Q: The target is a DUF4145 domain-containing protein from Streptomyces: MKQLDIARRRAQPNRLIEVRHVALGLRDDLVAGWVESVVELVHADTYSDYLEMADGLLAKGYKDAAAVITGTSLEVHVRALCVKSGVATAVAGKPKKADTMNADLKKAGVYDGLQQKQVTAWMDLRNKAAHGNYGDYDEHQVRLFIDGVQAFLMKYPA

The starting minibinder is: DDEFADLTDEELEDLIEAARALIREGTERLAAVARAMEDDDDADEEEVDRREARYMGIIRIANIILYRAERELERRQ

Co-folded model of the target and the binder:
Amino acid sequence: MKQLDIARRRAQPNRLIEVRHVALGLRDDLVAGWVESVVELVHADTYSDYLEMADGLLAKGYKDAAAVITGTSLEVHVRALCVKSGVATAVAGKPKKADTMNADLKKAGVYDGLQQKQVTAWMDLRNKAAHGNYGDYDEHQVRLFIDGVQAFLMKYPA
Amino acid sequence: DDEFADLTDEELEDLIEAARALIREGTERLAAVARAMEDDDDADEEEVDRREARYMGIIRIANIILYRAERELERRQ
Repeated sequence: MKQLDIARRRAQPNRLIEVRHVALGLRDDLVAGWVESVVELVHADTYSDYLEMADGLLAKGYKDAAAVITGTSLEVHVRALCVKSGVATAVAGKPKKADTMNADLKKAGVYDGLQQKQVTAWMDLRNKAAHGNYGDYDEHQVRLFIDGVQAFLMKYPA
Repeated sequence: DDEFADLTDEELEDLIEAARALIREGTERLAAVARAMEDDDDADEEEVDRREARYMGIIRIANIILYRAERELERRQ
């Protein structure tokens, strides 16, 4: 509870029982307004490296969460590389798909065809995770995915 | 920090269950954003960014709670 309501802790230190009841209902009521309140409080107080979070989740056996988070981080970075390099991220106000941005970055010379193929392979792993095909990859592949994307972000800063 | 120490074992187990559910649901919602971007050419870029940040934040909070509650139960063993 106190960790669910980190900012509320400042004003109401012993509200854990009530937040526990709300937390227990969250798996059924994720769209409830109090979930958004918790997210807003965390955003106001904390920024984090999402790849570090993915690494911690993988270590706890949550490989699927780690894969989805890593893939999201990759796509956000690919989009940022497009912006930095003057490659459009949208056509007629509609965001480009990840594969299109990847190809455009290679075409623009931001990285070569070998790097494009690696990004494609990472996006394929992300797509497996996003579609619930959890048996199509294992923890070792997710470890390589996280480490590879971390290195990619360092090599191609946005 | 010390507020997890004030909880009973049953309360800690309830928090662990809730945190696991939040990680699962947040991951599924984040995956749905990824699927929508793959399949929906009309997605609004700002809305996608907002949804990604929201679900990443939910998973982060749930992960902190899970870690702290599990650590406290282990300390009691």

A: All structures and outcomes here are computed predictions, untested by experiment.

Q: Binder I23 rests against the target's L57 and Y62. Does I23->H weaken the predicted interaction?

A: Yes, severely. The mutant cannot be placed reliably, probably because a polar ring suits this hydrophobic patch poorly.

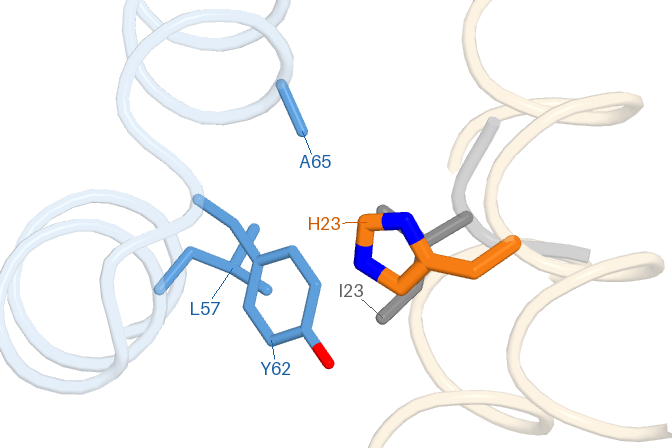
I23->H near target L57, Y62 and A65, with the old side chain gray, the new one orange and target residues blue. Here and below, any dashes link polar atoms that lie close in one sampled model; only those that persist from model to model count as bonds in the text.

Q: Binder E28 grazes target Y134, and binder A53 grazes target H43 and Y50. Would you keep E28->Y/A53->E?

A: Drop it; predicted binding suffers. Neither new residue makes a lasting contact, and the blame cannot be apportioned.

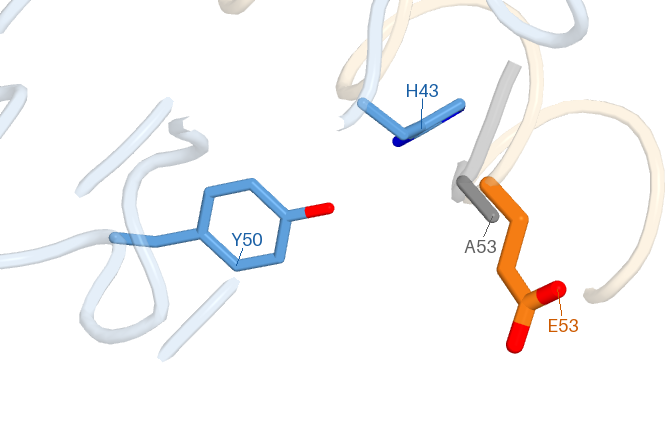
A53->E near target H43 and Y50.

Q: Binder loop residue E3 has no stable target contact. Does E3->D sacrifice strength?

A: No, predicted strength is preserved. D3 stays unengaged too, and the starting sequence remains the working design.

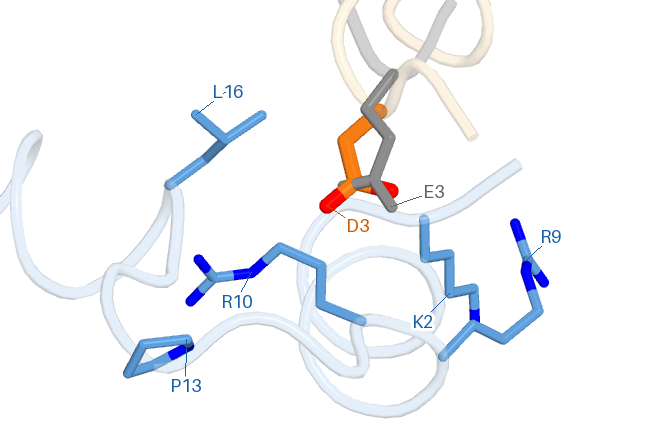
E3->D near target R9, R10 and P13.

Q: In the binder's first helix, E38 hydrogen-bonds to target H131 and, through its backbone, K97. Does E38->I weaken the interaction?

A: No, the modelled interaction tightens greatly. I38 keeps the backbone bond and nestles against target R126, N127 and H131, which likely offer a surface for a branched hydrocarbon to cover. Binder D39 now hydrogen-bonds to H131, though binder D49 loses its salt bridge to target R79. This becomes the working design.

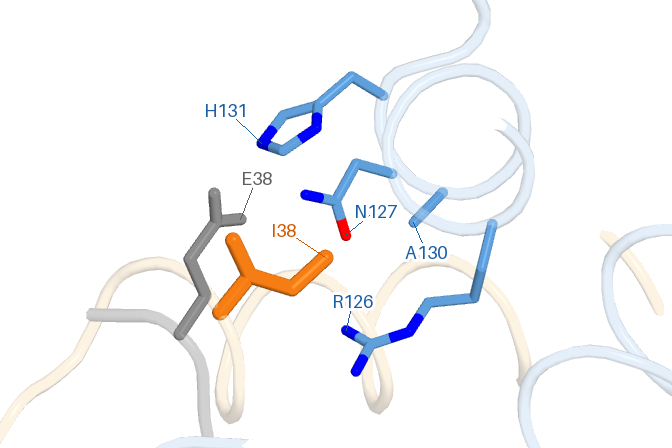
E38->I near target R126, N127 and H131.

Q: Back at binder I23, beside target L57 and Y62, would you keep I23->A?

A: Drop it; predicted binding suffers badly. A23 loses hold of both, the pose shifts, and binder N63 and L66 leave the same patch. Together with histidine, this suggests the position needs both bulk and hydrophobicity.

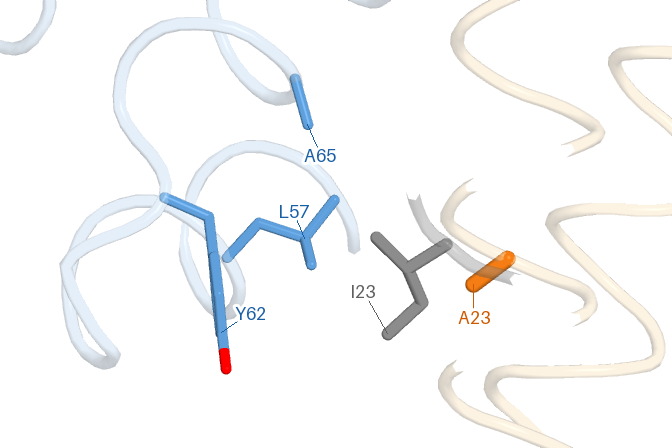
I23->A near target L57, Y62 and A65.

Q: Binder E25 brushes target R27 and L30, while N63, in the binder's second helix, meets target L57. Does E25->G/N63->F sacrifice strength?

A: No, predicted strength improves. G25 only skims target L26, while F63 lies across target G56, L57 and K60. The ring plausibly uses the room beside that glycine, but neither substitution is isolated. Both join the working design.

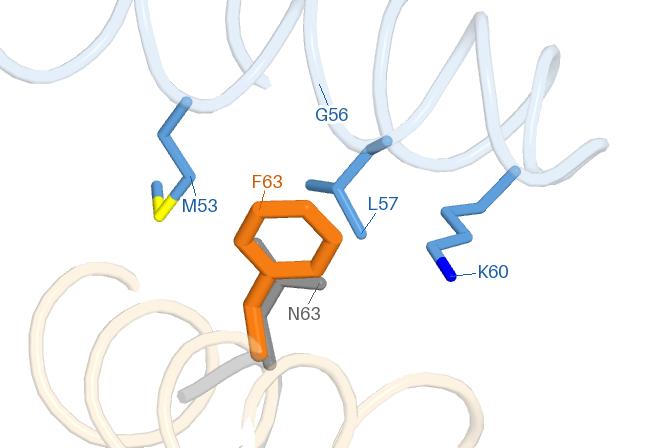
N63->F near target G56, L57 and K60.

Q: Binder D14 grazes target R20, and E28 now has no stable partner. Does D14->L/E28->D weaken the interaction?

A: No, it is predicted to be essentially unaffected. L14 meets target V19 and D28 hydrogen-bonds to target Y134, but the pose shifts and other hydrophobic contacts disappear, perhaps cancelling any gain. Neither is retained.

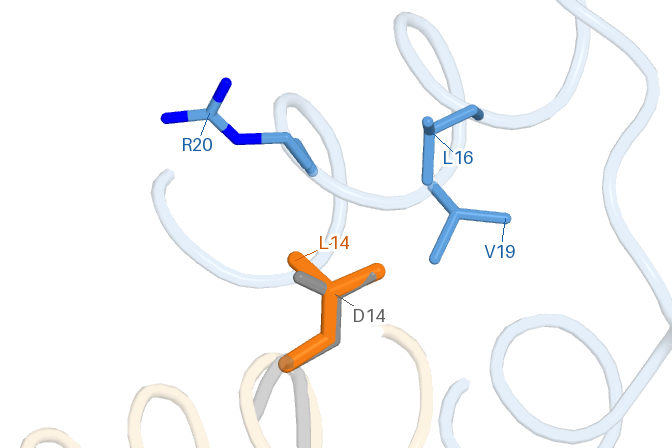
D14->L near target L16, V19 and R20, with the old binder laid onto the new pose.

Q: Binder E45, in the second helix, forms a salt bridge with target R79. Would you keep E45->M?

A: Keep it; predicted binding improves, so it enters the working design. M45 lies against R79 and target P95. Covering the proline and the arginine's hydrocarbon stem may be worth more than the charge pair.

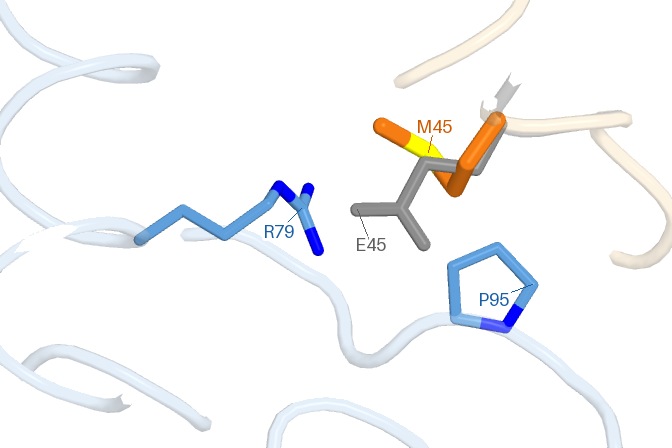
E45->M near target R79 and P95.

Q: Binder E28 still lacks a partner. Does E28->D alone sacrifice strength?

A: No, predicted strength holds. D28 again hydrogen-bonds to target Y134, which may merely replace bonds to water. The working design keeps E28.

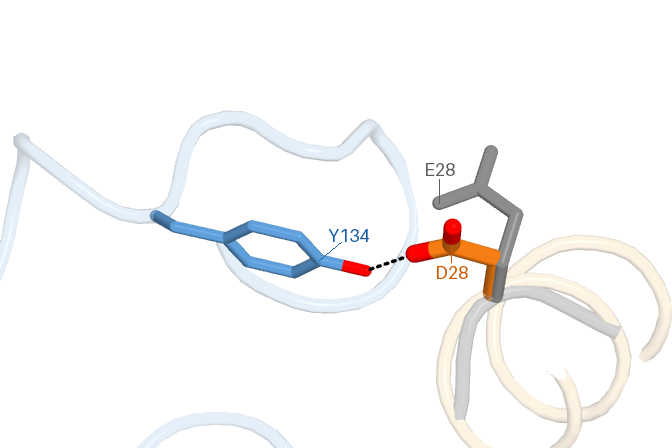
E28->D near target Y134.

Q: Binder A18, in the first helix, lightly touches target A23. Does A18->G weaken the interaction?

A: No, the prediction hardly moves. G18 skims target V19 and A23, so the methyl group apparently adds little. A18 stays.

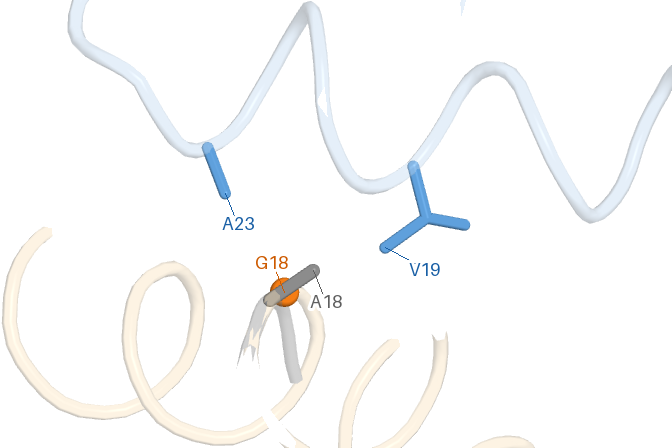
A18->G near target V19 and A23.

Q: Binder I61 sits against target V38, V39 and V42. Would you keep I61->R?

A: Either way; predicted binding doesn't shift, and I61 stays. R61 retains only V39, and the contacts don't explain why that costs so little.

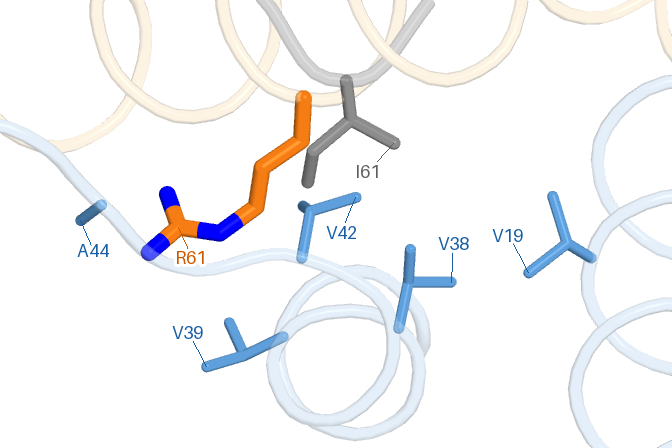
I61->R near target V38, V39 and V42.

Q: Binder R60 leans on target M53. Does R60->M sacrifice strength?

A: No, computed strength is preserved. M60 keeps that contact, suggesting the charge is dispensable. The working design is unchanged.

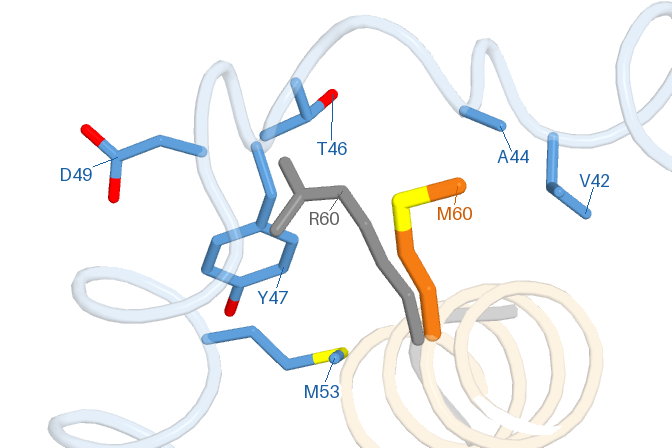
R60->M near target T46, D49 and M53.

Q: Binder T27, in the first helix, fits against target A65 and V68. Does T27->N weaken the interaction?

A: Yes, the predicted loss is large. N27 keeps A65 but loses V68, and the pose shifts. A polar amide probably cannot replace threonine's compact, methyl-bearing branch here.

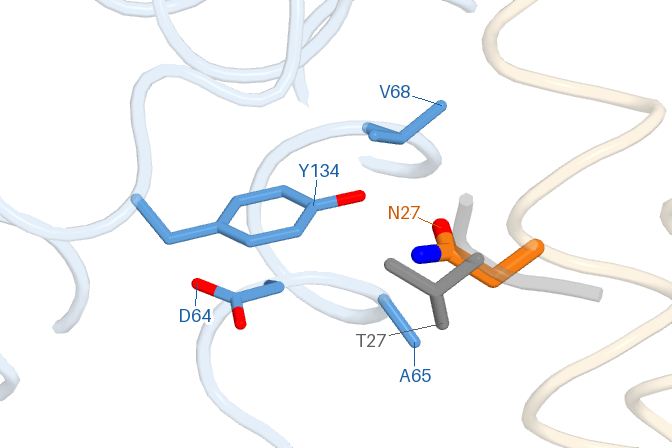
T27->N near target A65 and V68.

Q: Binder R54 just reaches target A32 and V39. Would you keep R54->H?

A: Either way; modelled binding is level, so R54 remains. H54 only brushes target D28 and V31, as fits a peripheral position.

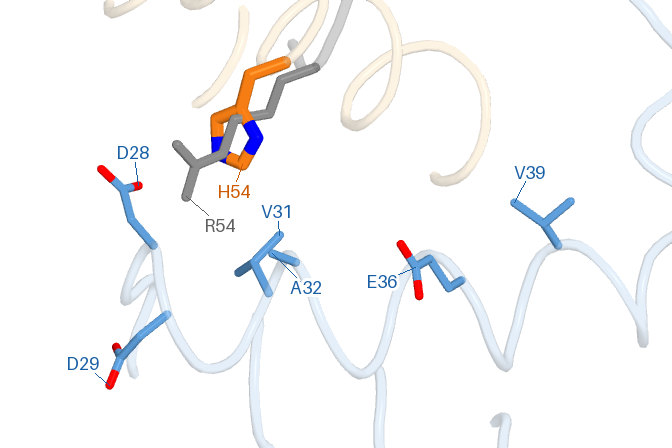
R54->H near target D28, V31, A32 and V39.

Q: Binder L66, in the second helix, contacts target Y62. Does L66->M sacrifice strength?

A: No, expected strength is about the same. M66 also meets Y62, presumably serving as a similar hydrophobic partner. L66 stays.

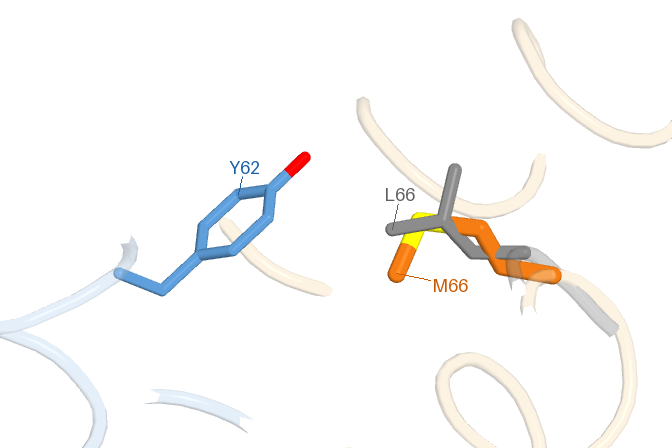
L66->M near target Y62.

Q: Binder E28 is unpaired, while binder E70 forms a salt bridge with target K60. Does E28->D/E70->K weaken the interaction?

A: Yes, drastically in the prediction, with no dependable binding arrangement. Since E28->D alone is neutral, the likely cause is E70->K, which replaces attraction to K60 with repulsion.

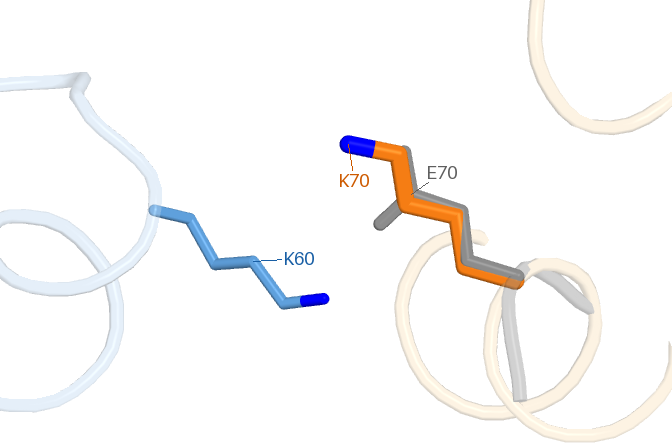
E70->K near target K60, with the mutant laid onto the earlier design's pose.

Q: Binder L30, in the first helix, presses against target V68 and I69. Would you keep L30->D?

A: Drop it; predicted binding falls sharply and the placement becomes uncertain. Burying a carboxylate against these hydrocarbon side chains is probably too costly.

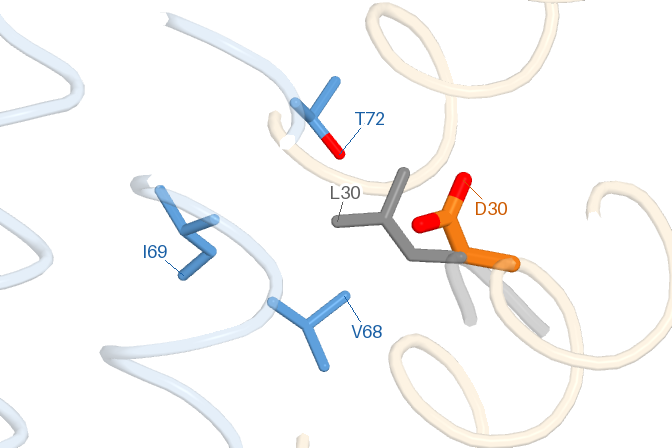
L30->D near target V68, I69 and T72, with the mutant laid onto the earlier design's pose.

Q: Binder A34 grazes target A130, and R60 touches target M53. Does A34->S/R60->M sacrifice strength?

A: No, predicted strength is preserved. S34 hydrogen-bonds to target T72 and M60 keeps M53. As R60->M alone is neutral, the new bond seems to add little, and neither substitution is carried forward.

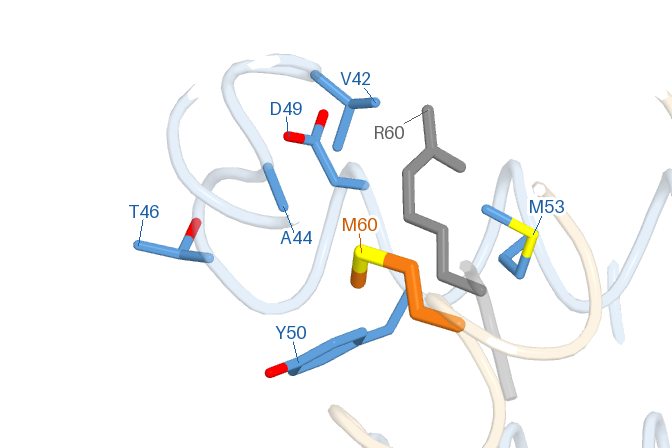
R60->M near target D49, Y50 and M53.

Q: Which design is best overall?

A: The one carrying E25->G/E38->I/E45->M/N63->F, predicted to bind far better than the start, with a confidently modelled interface: DDEFADLTDEELEDLIEAARALIRGGTERLAAVARAMIDDDDADMEEVDRREARYMGIIRIAFIILYRAERELERRQ

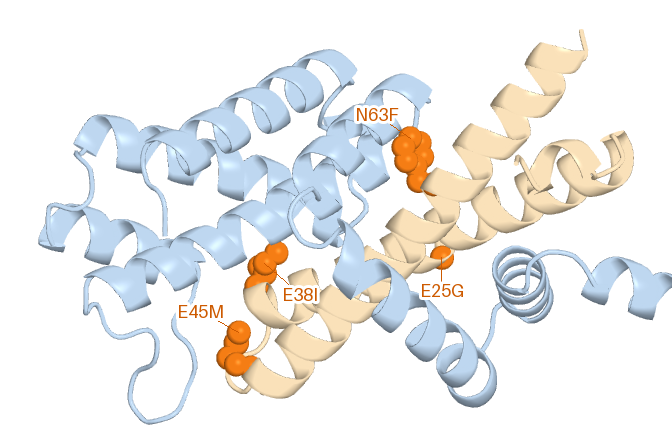
The final complex, with the target pale blue, the binder pale orange and side chains that differ from the start as orange spheres.

Q: What does this target want from a binder?

A: The predictions favor close nonpolar contact along the binder's first helix: a bulky aliphatic residue at 23 for target L57 and Y62, threonine's compact branch at 27 for A65 and V68, and leucine at 30 for V68 and I69. They also favor hydrophobic side chains over glutamate at binder 38, against target R126, N127 and H131, and at 45, against target R79 and P95. Phenylalanine at binder 63 looks useful, though it appears only together with G25, and binder 70 seems best left acidic opposite target K60.

The modelled outcomes argue against shrinking binder position 23, making 23, 27 or 30 more polar, or putting lysine at 70. Binder positions 3, 18, 54, 60, 61 and 66 tolerate the substitutions tried, while added hydrogen bonds from 28 or 34 bring no evident gain.